Shaping a nanobody to fit a PqqD family protein

The surface this nanobody covers on its target, a PqqD family protein from Streptomyces, has two parts: the exposed edge of a beta strand and a neighbouring helix. Aromatic and aliphatic side chains lie between them, with acidic ones around the rim. Every structure and every effect described here comes from computation rather than measurement.

The target sequence: MPAEVHGRAVPRHGLEVRIRSSEGAILLARYDQAYELPEVAAFIWRRIDGTDRVEDIARAVAERYGIDAGTALTDTAEMLAWLLDEELIRLGD

The starting nanobody: QLQLVESGGGLVQAGGSMRLSCAASRNLGSGSMGWHRQAPGKQRELVAKIKLGIKVYADSVKGRFTISRDNTKNTVYLQMNSLKVEDTAVYYCAARDAETGEEYWGQGTQVTVSS

The two are predicted to dock like this:
């Protein structure tokens, strides 16, 4: 079953994730895998601080890229669900 | 039902390059596509995958291999540069449907890197 990420959840960076920047992109490493994040994913990643809810991050996405709030929430939640499934993030209490 | 058609592969000298292609029979939307490989006597391992624009690579190929995806053709590509004998394996295209979670696999294509 794919992970589900609700708007009120609070994401945090995963404990075993190393973060690098290269040419303005974000590169993550976990165990023997490397992850290249494109611009929108990098924007979302930078807003994962253990404080903002998913809905707060999505609102920032909507403002930054000029897209409707519902679409931003759906897309942000989908991205975060995949990052959660990859154990690059975790959800806090 | 999803069909994955791989192309490319074959024999190449160490230090050389090769490009693999894999076309899906339908649009996968936000589903992932990628490549795994299996060398004789070893378990199948992830080589590279792409989902939502995020590219994932095994450390052993990072910097030498590049994955890309053309959503208009439902096709994923693997550009393999600086090939090593250790890259010799059967390479499998894999895809995952975002809505159902179902995984689909190609038949595999042999890549042989000679010294």
């Amino acid at each position: 079953m794919p992970a589900e990420v609700h708007g009120r959840a609070v994401p945090r960076h995963g404990l075993e994730v190393r973060i690098r920047s290269s040419e303005g992109a974000i590169l993550l490493a976990r165990y023997d895998q490397a992850y290249e994040l494109p611009e929108v994913a990098a924007f979302i990643w930078r807003r994962i601080d253990g404080t903002d809810r998913v809905e707060d991050i999505a609102r920032a996405v909507a403002e930054r890229y000029g897209i409707d709030a519902g679409t931003a929430l759906t897309d942000t939640a989908e991205m975060l669900a995949w990052l959660l499934d990859e154990e690059l993030i975790r959800l806090g209490d | 039902q999803l069909q994955l058609v791989e192309s490319g592969g074959g024999l190449v000298q160490a230090g050389g390059s090769m490009r693999l292609s894999c076309a899906a029979s339908r649009n996968l939307g936000s589903g992932s596509m990628g490549w795994h490989r299996q060398a004789p006597g070893k378990q199948r391992e992830l080589v590279a995958k792409i989902k939502l624009g995020i590219k994932v690579y095994a450390d052993s190929v990072k910097g030498r291999f590049t994955i890309s995806r053309d959503n208009t053709k439902n096709t994923v590509y693997l550009q393999m540069n600086s090939l090593k004998v250790e890259d010799t394996a059967v390479y499998y295209c894999a895809a995952r449907d975002a809505e159902t979670g179902e995984e689909y696999w190609g038949q595999g294509t042999q890549v042989t890197v000679s010294s």

Numbering runs sequentially along each chain and follows no antibody scheme. At the start, the binder's CDR2 and the framework just after it lie along the target strand, with binder K55, Y57 and D59 making backbone hydrogen bonds to target E36, A34 and D32. Binder K51 and L52 rest on the helix, while I54 and V56 reach between helix and strand. Salt bridges join binder K49 to target E86 and binder K62 to target E36. Each candidate mutates the parent, meaning the best binder so far.

The first candidate is K55A+V56L. K55 holds target E36 through its backbone, and V56 sits against target Q33, Y35 and W82. This binder is predicted to be a far weaker hit than the parent. It finds no reliable placement on the target, so there are no new contacts to show which mutation is responsible.

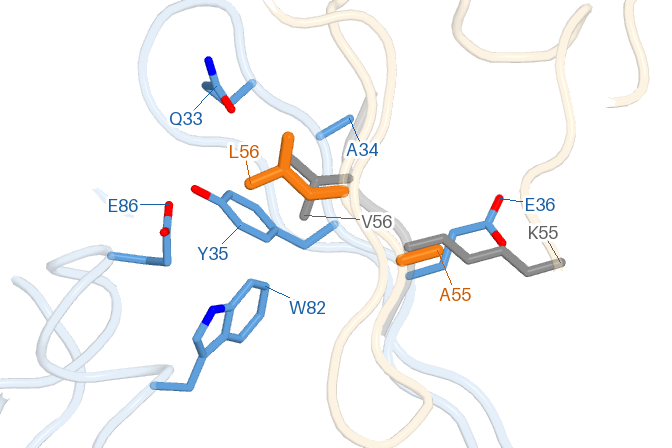
K55A+V56L near target Y35, E36 and W82, with old side chains in gray, new ones in orange and target residues in blue. Here and below, any dashes link polar atoms that lie close in one sampled model; the text follows the consensus of the predictions, so the two can differ.

G53D+K55I changes a glycine that grazes target E36 and P38, along with the lysine paired to E36. The variant is modelled as a much worse binder than the parent, and its position on the target is uncertain. An aspartate near the acidic E36 could be repelled, but its effect cannot be separated from that of K55I.

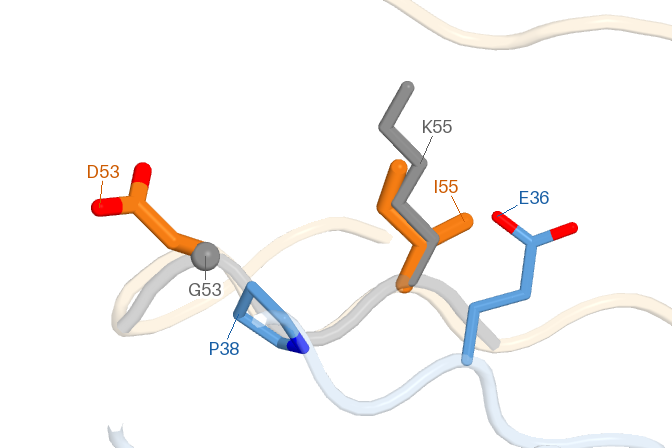
G53D+K55I beside target E36 and P38.

K51I+K55Y replaces the lysine resting on target W82 and the one paired with target E36. Predicted binding is far weaker than the parent's. The nanobody docks differently, with I51 against target D75 and E78, and Y55 without a lasting partner. Removing two positive charges may suit this acidic surface poorly.

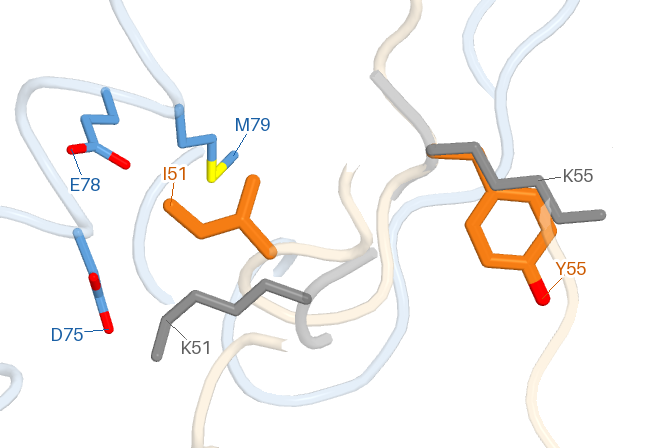
K51I+K55Y with target D75, E78 and M79, the old binder laid onto the new pose.

V56F enlarges the valine that meets target Q33, Y35 and W82. Following this mutation, the complex is expected to be much less stable. No clear binding arrangement emerges, though a plausible reading is that a phenyl ring is too large for the space the valine fills.

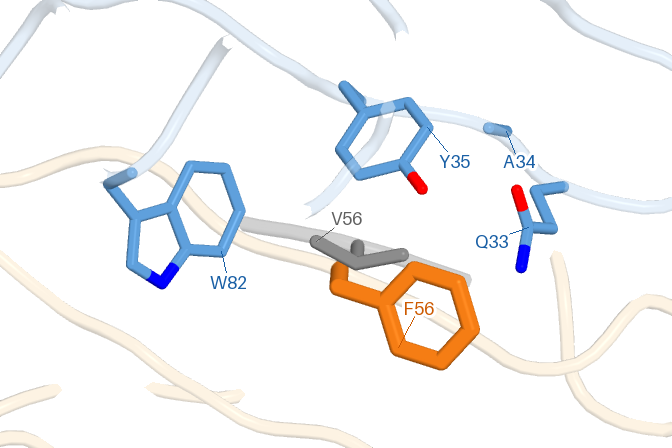
V56F among target Q33, A34, Y35 and W82.

G53I puts a branched side chain on the glycine near target E36 and P38. Relative to the parent, it greatly weakens the computed association, leaving no dependable structure for the complex. Both replacements of G53 appear in poor candidates, which suggests that the loop needs glycine's small size or backbone freedom.

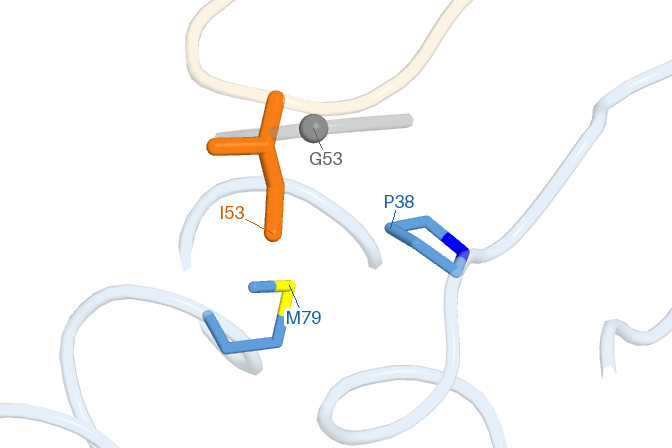
G53I beside target P38 and M79.

K51R+K55R swaps in arginine for the lysine on target W82 and the lysine paired with target E36. This binder is a stronger predicted hit and becomes the parent. R51 keeps the W82 contact and adds a salt bridge to target E78, while R55 preserves the backbone bond. Arginine's longer reach toward E78 is a likely contributor, although neither mutation is tested alone.

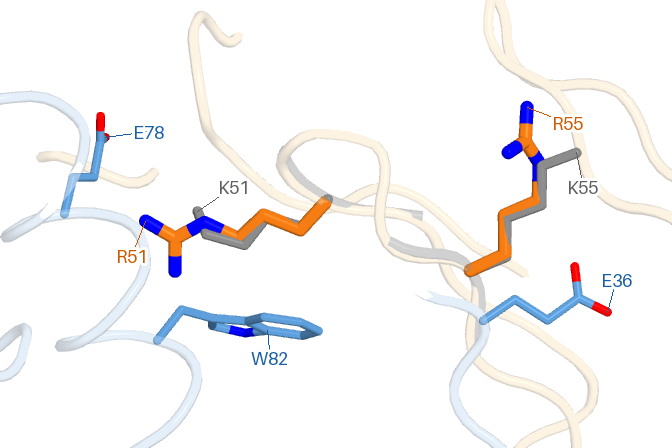
K51R+K55R with target E36, E78 and W82.

L52N puts an amide in place of the leucine lying on target E78 and M79. The variant is predicted to be a far worse binder than the parent. N52 only brushes target P38 and M79, and the binder also loses R51's bridge to E78 and I54's contact with target Y35. A hydrophobic side chain here may help seat the whole loop.

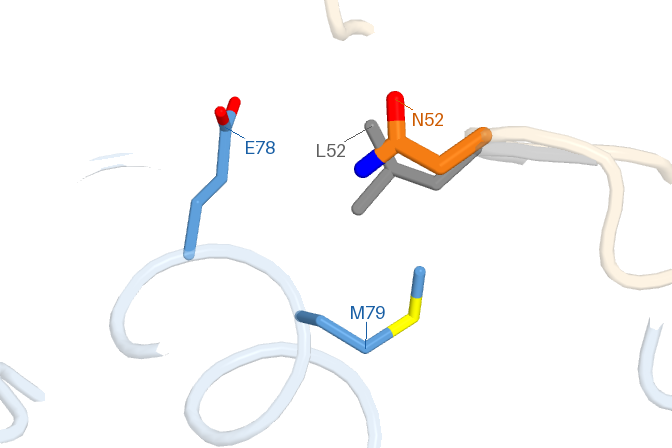
L52N beside target E78 and M79.

R55K+V56Q restores the lysine opposite target E36 and puts a polar residue where valine meets target Q33, Y35 and W82. Its modelled binding is weaker than the parent's. K55 keeps the backbone bond, and Q56 hydrogen bonds to Q33 and Y35 while still leaning on Y35. However, position 56 no longer packs against W82, and R51's salt bridge disappears. The new hydrogen bonds apparently do not repay what the pair of mutations costs.

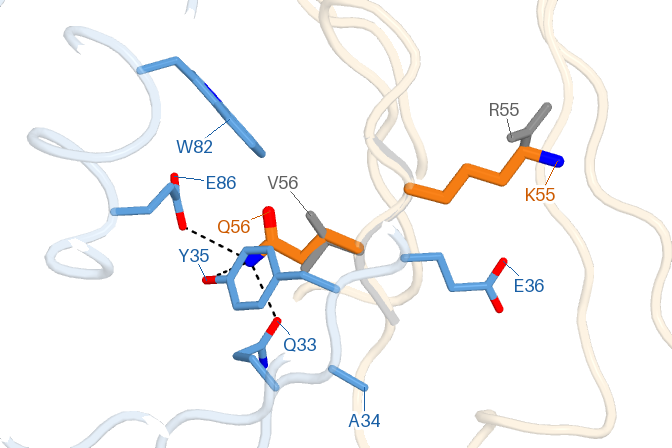
R55K+V56Q near target Q33, Y35, E36 and W82.

I54L+Y57L alters two residues along the strand. I54 nestles among target Y35, P38, A41, M79 and W82, while Y57 bonds to the backbone of target A34 and lies against E36. With these mutations, the complex is predicted to be far less stable, and the binder cannot be placed with confidence. Isoleucine's branching or tyrosine's ring may matter, but the pair leaves that unresolved.

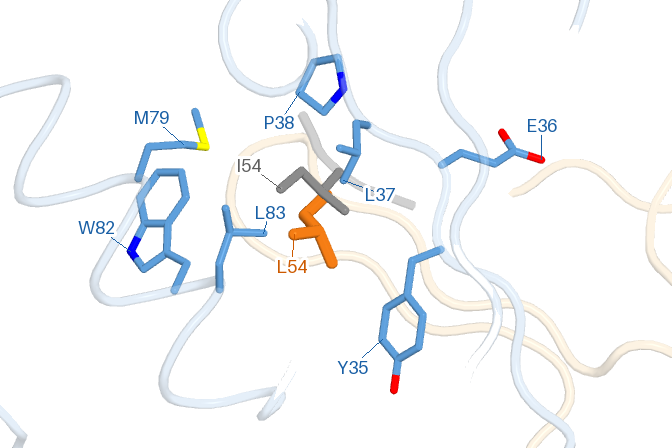
The I54L mutation among target Y35, P38, M79 and W82.

E99D shortens a CDR3 residue that just reaches target P2. Relative to the parent, it leaves the computed association about the same, and it is not carried forward. D99 has the same glancing contact, as might be expected of a conservative change at the margin of the interface.

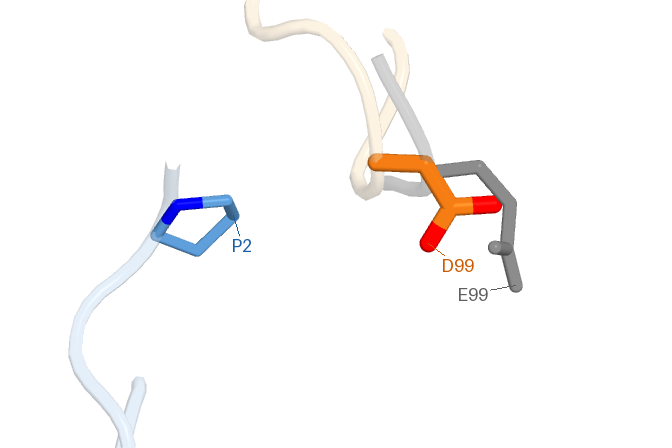
E99D beside target P2.

L52D places a negative charge where leucine covers target E78 and M79. This binder is a weaker predicted hit than the parent. D52 merely skims target P38, the links from binder S30 and R51 to E78 vanish, and I54 leaves target Y35. Since neutral asparagine fares even worse, lost packing is a likelier explanation than charge repulsion alone.

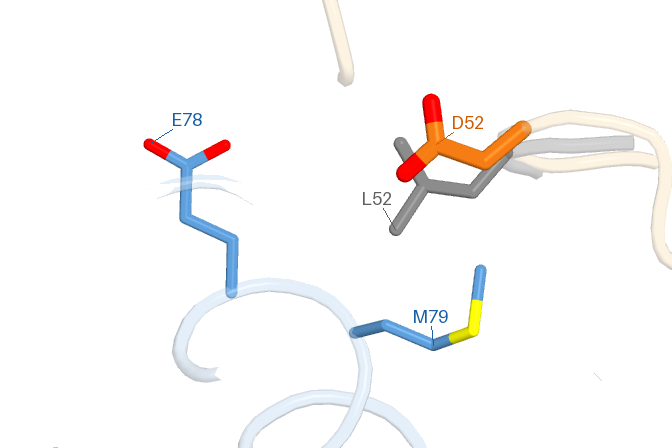
L52D beside target E78 and M79.

V56A+E99L trims the valine touching target Q33, Y35 and W82 and removes the charge near target P2. The variant is expected to be a much worse binder than the parent. A56 retains only Y35, L99 still hardly meets P2, and R51's salt bridge is gone. The contacts point to an underfilled space at position 56, though E99L may contribute.

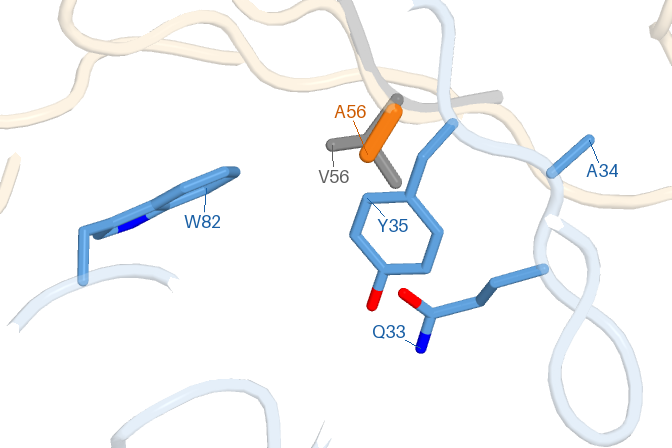
The V56A mutation among target Q33, A34, Y35 and W82.

L52Y brings an aromatic ring to the leucine's place on target E78 and M79. Predicted binding is stronger than the parent's, and this candidate takes over. Y52 covers both residues and extends to target W82. The broader packing seems to outweigh the loss of S30's hydrogen bond and R51's salt bridge to E78, as well as I54's contact with M79.

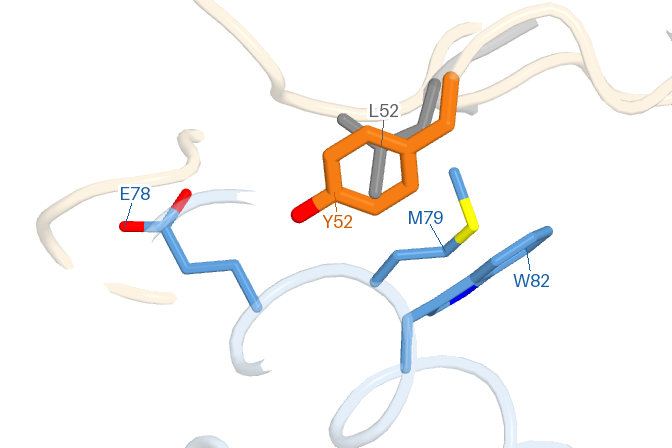
L52Y with target E78, M79 and W82.

A58V+G101W changes an alanine that lightly touches target D32 and a CDR3 glycine with no consistent target contact. Following these mutations, the modelled complex is more stable, and both join the parent. V58 remains at the fringe of D32, whereas W101 lies against target M1 and P2. That added patch could explain the gain, but the two mutations arrive together.

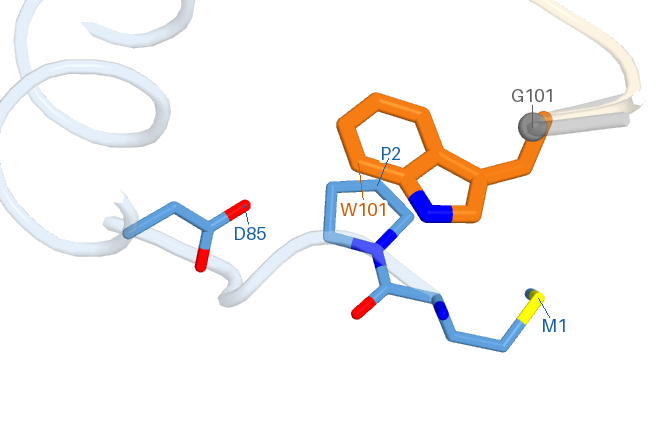
The G101W mutation near target M1, P2 and D85.

Y52L+V58A returns two positions to their starting residues. In the current parent, Y52 lies on target E78, M79 and W82 and also hydrogen bonds to the E78 backbone, while V58 grazes target D32. The pair weakens the predicted association. L52 reaches only E78 and M79, and A58 stays marginal. Binder S30, I54 and V56 regain contacts with E78, M79 and W82 respectively, apparently too little to compensate. The result agrees with the earlier benefit of tyrosine alone.

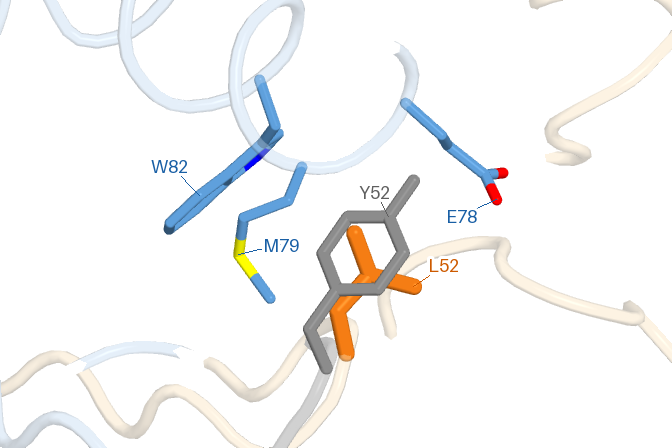
The Y52L mutation with target E78, M79 and W82.

R51V+I54F replaces the arginine on target W82 and the isoleucine now surrounded by target Y35, L37, P38, A41 and W82. The variant is computed to be a far worse binder than the parent. V51 still meets W82, F54 trades P38 and A41 for target M79, L83 and E86, and binder W101 picks up W82 and D85. These contacts do not readily explain the drop, though an ill-fitting ring or the lost positive charge might.

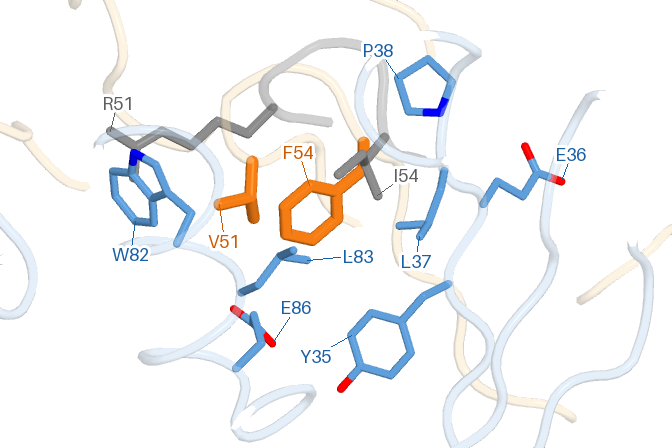
R51V+I54F among target Y35, L37, P38, W82, L83 and E86.

The best design overall carries K51R+L52Y+K55R+A58V+G101W. It is predicted to bind far better than the starting nanobody, with a confidently modelled interface.

Its sequence: QLQLVESGGGLVQAGGSMRLSCAASRNLGSGSMGWHRQAPGKQRELVAKIRYGIRVYVDSVKGRFTISRDNTKNTVYLQMNSLKVEDTAVYYCAARDAETWEEYWGQGTQVTVSS

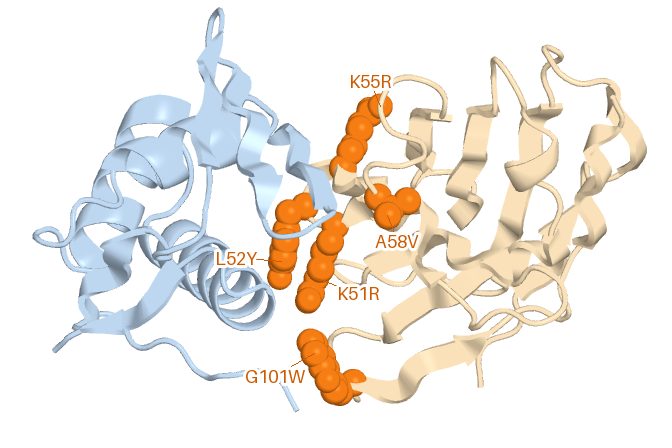
The whole final complex, with the target in pale blue, the binder in pale orange and side chains that differ from the start as orange spheres.

For this target, the predictions favor a binder that pairs with the exposed strand through the backbones of positions 55, 57 and 59 and fits closely around target Y35 and W82. Isoleucine at 54, valine at 56 and glycine at 53 are worth keeping, since every candidate that changes one fares worse, though often alongside a second mutation. Position 52 prefers a broad side chain on the helix, with tyrosine ahead of leucine and both ahead of asparagine or aspartate.

Around that core, the favored binder meets an acidic surface with positive residues: K49 and K62 bridge to target E86 and E36, and arginines occupy 51 and 55. Tryptophan at 101, introduced together with valine at 58, extends the interface to the start of the target chain. The predictions argue against adding a side chain at 53, resizing 56, putting small polar residues at 52 or stripping positive charge from CDR2. They also give little reason to chase an extra hydrogen bond at the expense of packing.